User: The target is a DUF59 domain-containing protein from Archaea.

Target sequence: MKPKKVLAVKRRLTRLIGTWKDPHTEQSLSETSQIQGLEVTETGKVNIAVVPERPHCPCCLFDLRDLRLKITQIKGVTSVEMIVTGVPAAERWTRVLNPQ

Starting minibinder: SEEEEKLVEKIAKNPELAFKLFLAQLDLWEKAGLLSPKQRKRLEKKAKEAIREAEENGDYEFVKEMIRQIFAGGMSPERFRALQ

Predicted structure:
């Protein structure tokens, strides 16, 4: 994928994140520190690192699943890996959010 | 615990029971003023879809994690049993 197309994917992703509202606070993801890392590769893979708003909350679990699904729908995205950090059992969150 | 994980798996593989547990958690949040009717309706839909997908795919890991978080958040297995 050309650098121009990678930048277009990055722009679409930034827009999604800037308008994605937290189900508890109604703040956008860009207004919180939940996004810890974001990368778009030349193949269209998105790597995103997140800290859930609350550690024991099914609401957050569903919200992150929906976010990942929306990222997969962005033009130019070929795959998504969502890495969860900063909560108990973060490895398990990561496993259940990234189905094979 | 091992006993809790057995219960989590049993509930996850029973769509009606998994949904009942989630609704019980939503009832508690709504009663506490932490959940609007609109938010509740959206969460009900999401849970129903996730439970359905787990049954169709035979992959219960997401629903199991939903249940673990409900139990960790204060709707203990004992409390849920009493509501049945």
């Amino acid at each position: 994928m050309k650098p121009k197309k990678v930048l277009a994917v990055k722009r679409r992703l930034t827009r999604l994140i800037g308008t994605w509202k937290d189900p508890h606070t109604e703040q956008s993801l860009s207004e919180t520190s939940q996004i810890q890392g974001l990368e778009v590769t030349e193949t269209g893979k998105v790597n995103i690192a997140v800290v859930p708003e609350r550690p024991h909350c099914p609401c957050c679990l569903f919200d992150l699943r929906d976010l990942r699904l929306k990222i997969t729908q962005i033009k130019g995205v070929t795959s998504v890996e969502m890495i969860v950090t900063g909560v108990p059992a973060a490895e398990r969150w990561t496993r259940v959010l990234n189905p094979q | 615990s091992e006993e809790e994980e057995k219960l989590v798996e049993k509930i996850a593989k029973n769509p009606e029971l998994a949904f009942k547990l989630f609704l019980a958690q939503l009832d508690l949040w709504e009663k506490a003023g932490l959940l609007s009717p609109k938010q509740r309706k959206r969460l009900e839909k999401k849970a129903k879809e996730a439970i359905r997908e787990a049954e169709e795919n035979g992959d219960y890991e997401f629903v199991k994690e939903m249940i673990r978080q409900i139990f960790a958040g204060g709707m203990s297995p004992e409390r849920f049993r009493a509501l049945q």

All structures and outcomes here are predictions rather than measurements, and real binding may differ.

What does Q69I do to the binder?

Expert: Computed binding goes down, so the starting design remains the template. Q69, in helix 4, lies against target H56, C57, P58 and W93 and hydrogen-bonds to the C57 backbone. Isoleucine keeps those neighbours and adds target L61, but cannot form that bond, and its branched shape may fit less well.

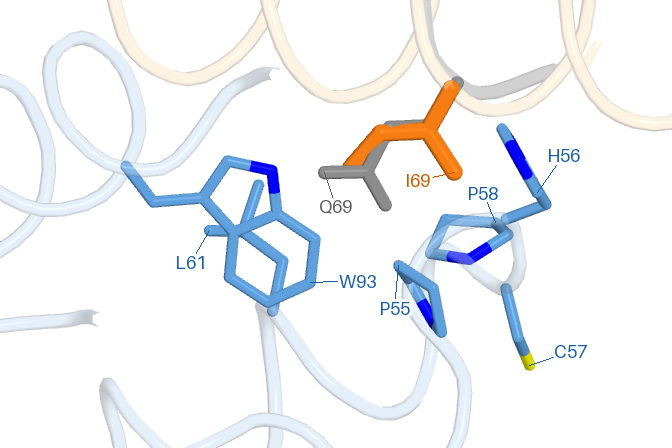
Q69I, with the old side chain gray, the new one orange, and target residues including H56, C57 and W93 blue. These views use one predicted model apiece and draw its polar contacts as dashes; the text goes by what most predictions agree on, which may be fewer bonds.

User: What about A50I?

Expert: This variant comes out ahead in the prediction and becomes the template. A50, in helix 3, touches only target F62, whereas isoleucine also reaches target R65. Binder A47 now meets target F62 too. The larger hydrophobic side chain probably fills spare room beside that ring.

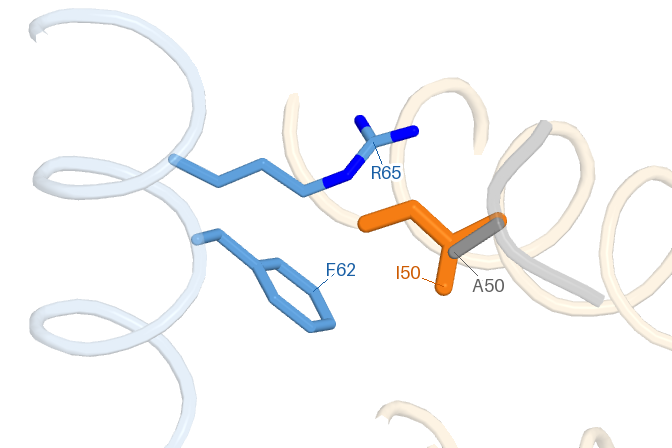
A50I beside target F62 and R65.

User: How does L34I fare?

Expert: It is predicted to be neutral and is not kept. Neither side chain makes a stable contact with the target from this loop.

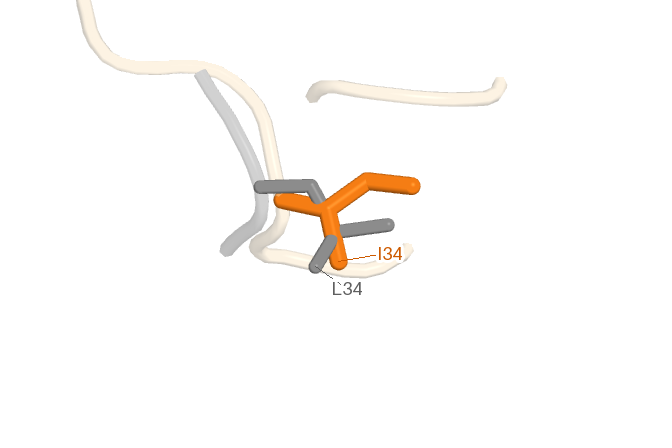
L34I, with no target residue near enough to show.

User: And F62R on the binder?

Expert: Computed binding drops sharply, and the template stands. The binder's F62, in helix 4, nestles against target L61, F62, R65 and V96. With arginine, the complex cannot be placed reliably, so its contacts are unknown. A positive charge presumably suits neither this largely hydrophobic patch nor target R65.

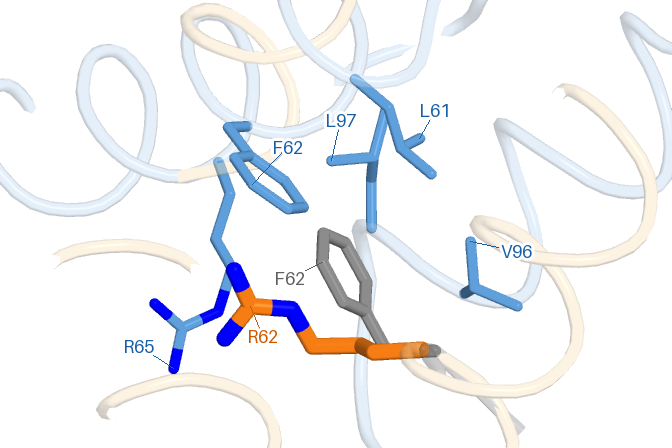
F62R laid onto the earlier design's pose, near target L61, F62, R65 and V96.

User: What happens with E65V?

Expert: It underperforms in silico and is set aside. E65, in helix 4, forms a salt bridge with target R92 and rests against L61, W93 and V96. Valine retains only target L61 and V96, suggesting that glutamate's charge and reach are useful.

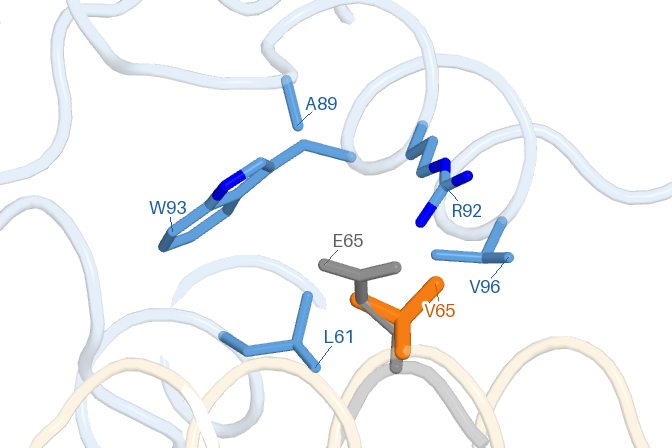
E65V among target L61, R92, W93 and V96.

User: How about Q69Y?

Expert: This replacement is predicted to be strongly deleterious, so glutamine stays. Tyrosine keeps target H56, P58 and W93, adds L61 and P88, and hydrogen-bonds to the P55 and C57 backbones. However, binder F22 loses target P58, binder A47 loses target F62, and binder F62 loses target L61. Accommodating the ring may disturb the wider interface.

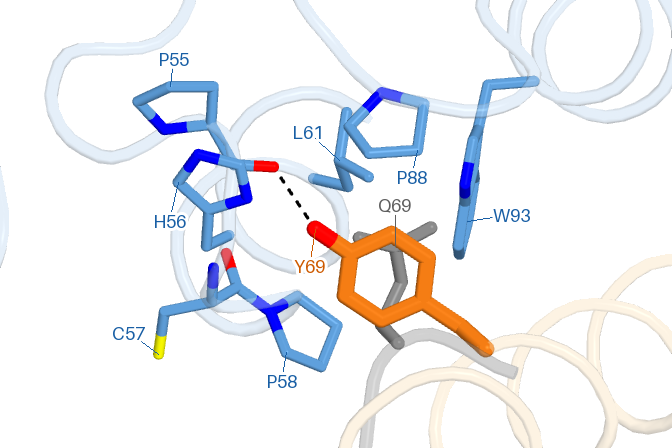
Q69Y with target residues including P55, C57, P88 and W93.

User: What does L28K do?

Expert: It comes out behind in the prediction and is dropped. Neither residue has a lasting target contact from this helix 2 position, so the contacts do not explain the result. Leucine might support the binder's own fold.

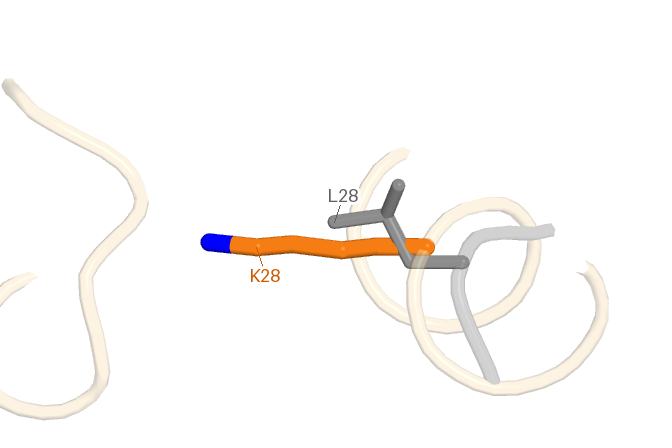
L28K, with no target residue within drawing range.

User: And E65Y?

Expert: The variant falls far behind in the prediction, leaving the template unchanged. Tyrosine removes the charge that pairs with target R92, and no dependable bound arrangement emerges. Valine also lacks that charge but costs less, so the ring's bulk may be an added problem.

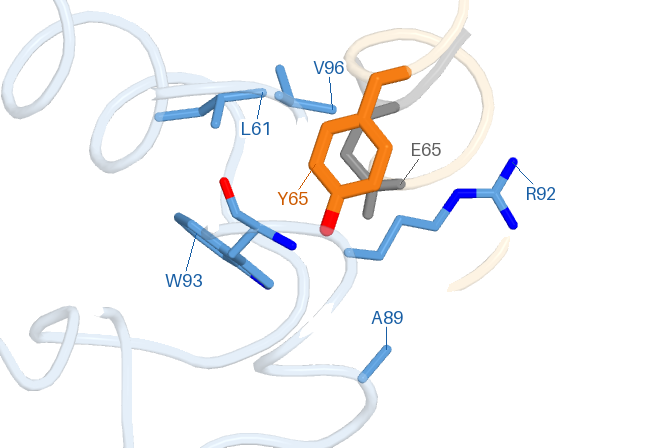
E65Y near target L61, R92, W93 and V96.

User: What comes of L43F?

Expert: Computed binding goes up, and F43 joins I50 in the template. From helix 3, leucine touches target C59, while phenylalanine extends to P23 and H24 as well. Elsewhere, binder Q39 gains a hydrogen bond to the target H24 backbone, and binder F22 and M66 pick up target C59 and P58, respectively. The broad ring plausibly seats the binder better against the target's loop.

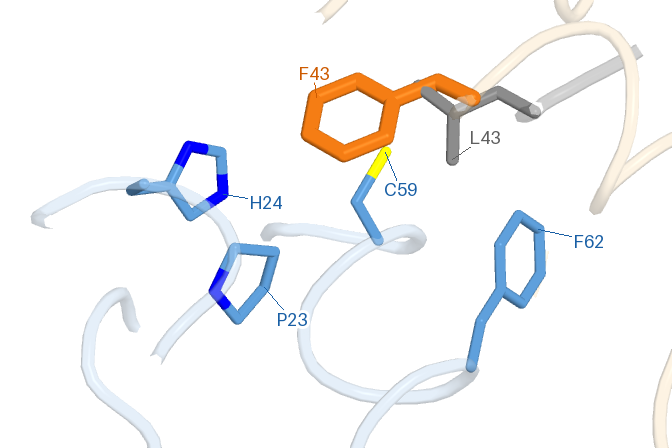
L43F beside target P23, H24, C59 and F62.

User: How does the binder's F62Q compare?

Expert: It underperforms badly in silico, so phenylalanine is retained. Glutamine still reaches target R65 and V96, even hydrogen-bonding to the V96 backbone, but gives up target L61 and F62. Binder F22 and A47 also lose target F62. Together with F62R, this suggests that the site needs hydrophobic packing.

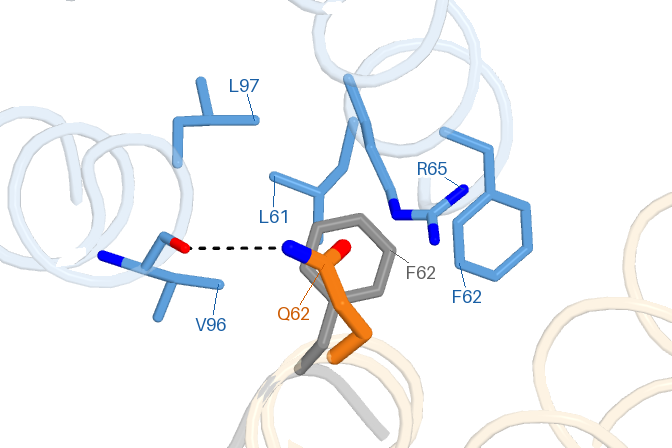
F62Q facing target L61, F62, R65 and V96.

User: What about K6A?

Expert: Computed binding holds level, and the template keeps K6. This helix 1 position does not engage the target with either side chain.

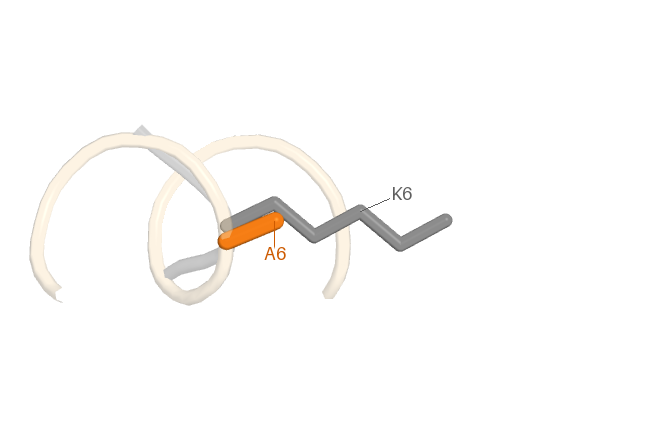
K6A, with no target residue close enough to appear.

User: And Q69F?

Expert: It is predicted to be deleterious and is not adopted. In this template, glutamine touches target H56 and W93. Phenylalanine adds target P58, L61 and R92, but binder E65 loses its packing against L61 and R92. As with tyrosine, the ring seems to gain contacts at its neighbours' expense.

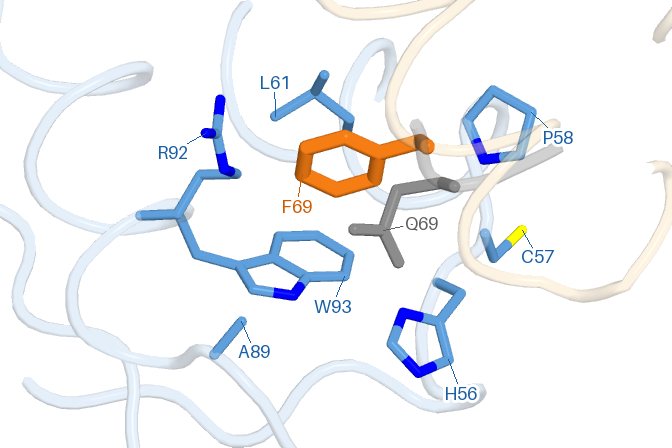
Q69F amid target H56, P58, L61, R92 and W93.

User: What is the effect of R42N?

Expert: The variant ties with the template in silico and is not carried forward. R42, in helix 3, only grazes target P23 and E26, and asparagine makes no consistent contact, so little appears to be at stake.

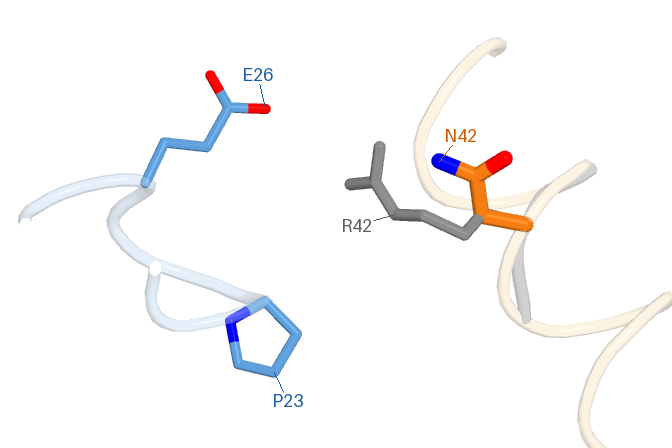
R42N near target P23 and E26.

User: How does M66A do?

Expert: Computed binding is about the same, and methionine stays. M66, in helix 4, covers target P58 and F62, while alanine keeps only the latter. The long side chain seems dispensable despite sitting in the interface.

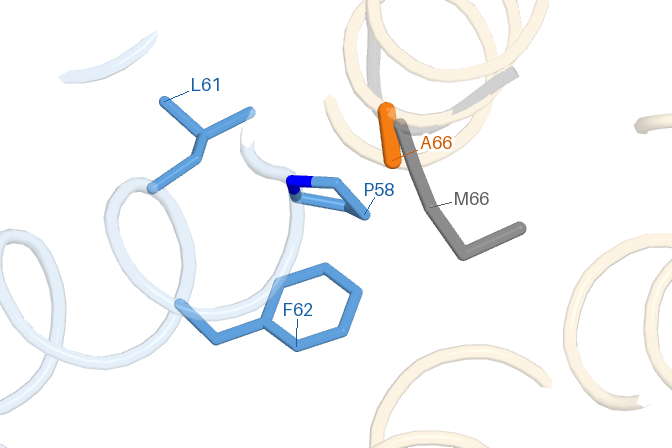
M66A beside target P58, L61 and F62.

User: What does L34I do on the current template?

Expert: It is again predicted to be neutral, so leucine remains. Leucine has no regular target partner, and isoleucine merely brushes target R54 from the loop.

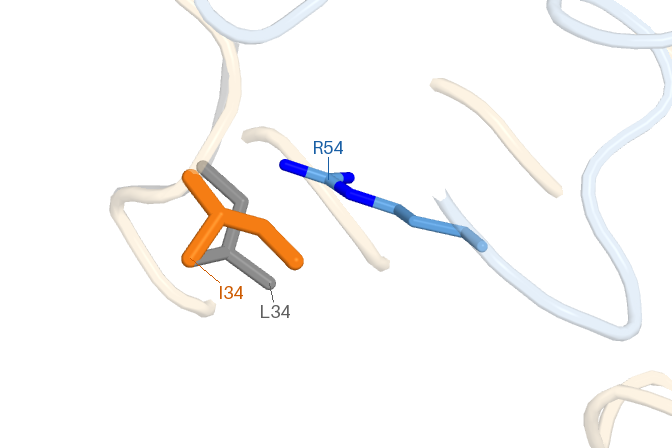
L34I near target R54.

User: And Q69M?

Expert: It comes out level in the prediction, and the template is unchanged. Methionine keeps target H56 and W93 and adds C57, P58 and L61. Since isoleucine and both aromatic replacements lose ground here, a flexible, unbranched shape may matter more than polarity.

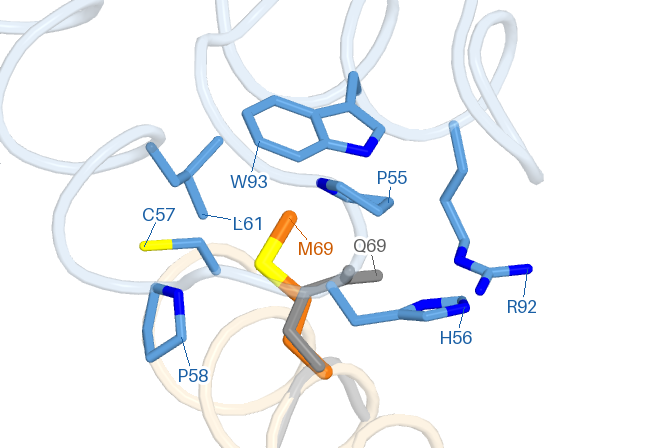
Q69M among target H56, C57, P58, L61 and W93.

User: What happens with E53D?

Expert: Computed binding hardly moves, and E53 stays. Both acids form a salt bridge from helix 3 to target R65, so the shorter reach appears sufficient.

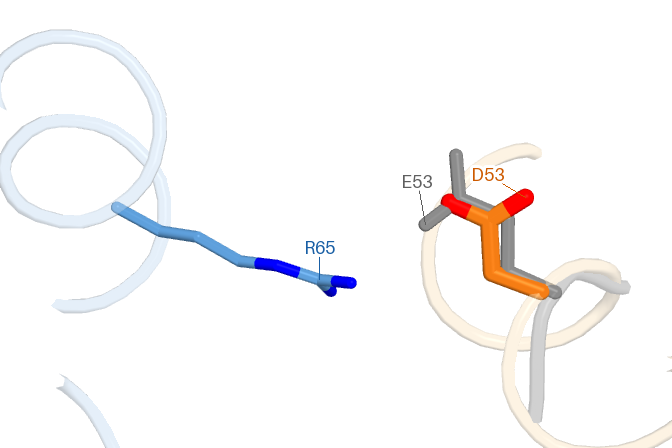
E53D opposite target R65.

User: How about E53F?

Expert: Computed binding goes down steeply, and the variant is discarded. Phenylalanine trades the salt bridge with target R65 for contact with target F62 and V96. Binder W29, E65 and I70 also lose target C57, W93 and P58, respectively. Given that aspartate is tolerated, the charge pair probably helps hold the binder in position.

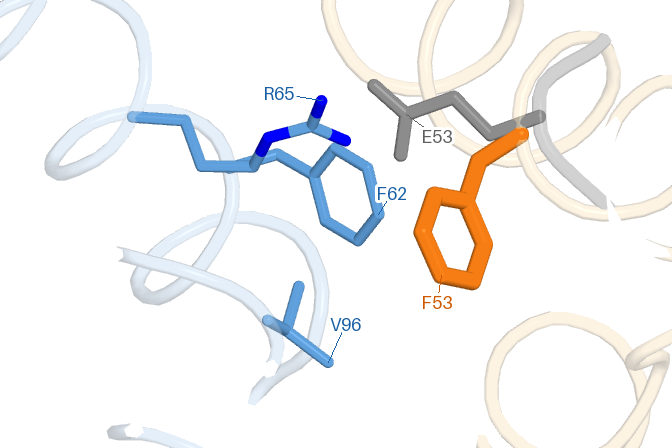
E53F, with the old binder laid onto the new pose, near target F62, R65 and V96.

User: Which design is best overall?

Expert: The template carrying A50I and L43F, which comes out far ahead of the starting design in the prediction.

Final sequence: SEEEEKLVEKIAKNPELAFKLFLAQLDLWEKAGLLSPKQRKRFEKKAKEIIREAEENGDYEFVKEMIRQIFAGGMSPERFRALQ

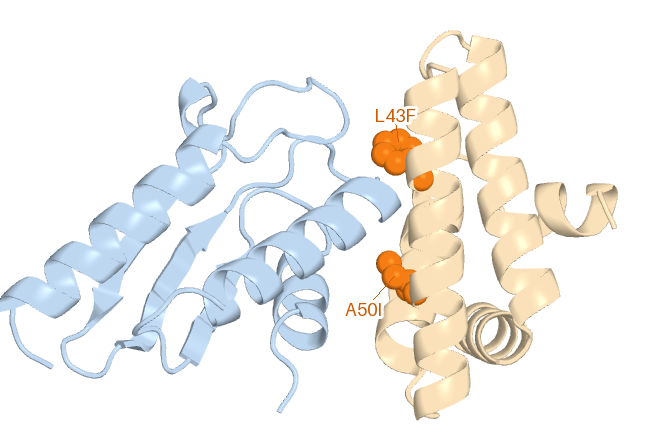
The whole final complex, with the target pale blue, the binder pale orange, and the side chains from L43F and A50I as orange spheres.

User: What does this target want from a binder?

Expert: The predictions favor hydrophobic cover over target P58, C59, L61 and F62. That means phenylalanine at binder position 62, isoleucine rather than alanine at 50, and phenylalanine at 43, which also reaches target P23 and H24. Binder F22 and W29 share this surface, while Q39 bonds to the target's backbone and K46 pairs with target D66, though no variant tests these positions.

Around that patch, the predictions favor acids facing the target's arginines: glutamate or aspartate at binder 53 for R65, and glutamate at binder 65 for R92. Binder position 69 does best with a flexible, unbranched side chain such as glutamine or methionine.

The binder replacements to avoid, by the same predictions, are polar or charged residues at 62, hydrophobic ones in place of either acid, isoleucine or aromatic rings at 69, and lysine at 28. Extra contacts at one position need not raise computed binding, especially when others loosen around them.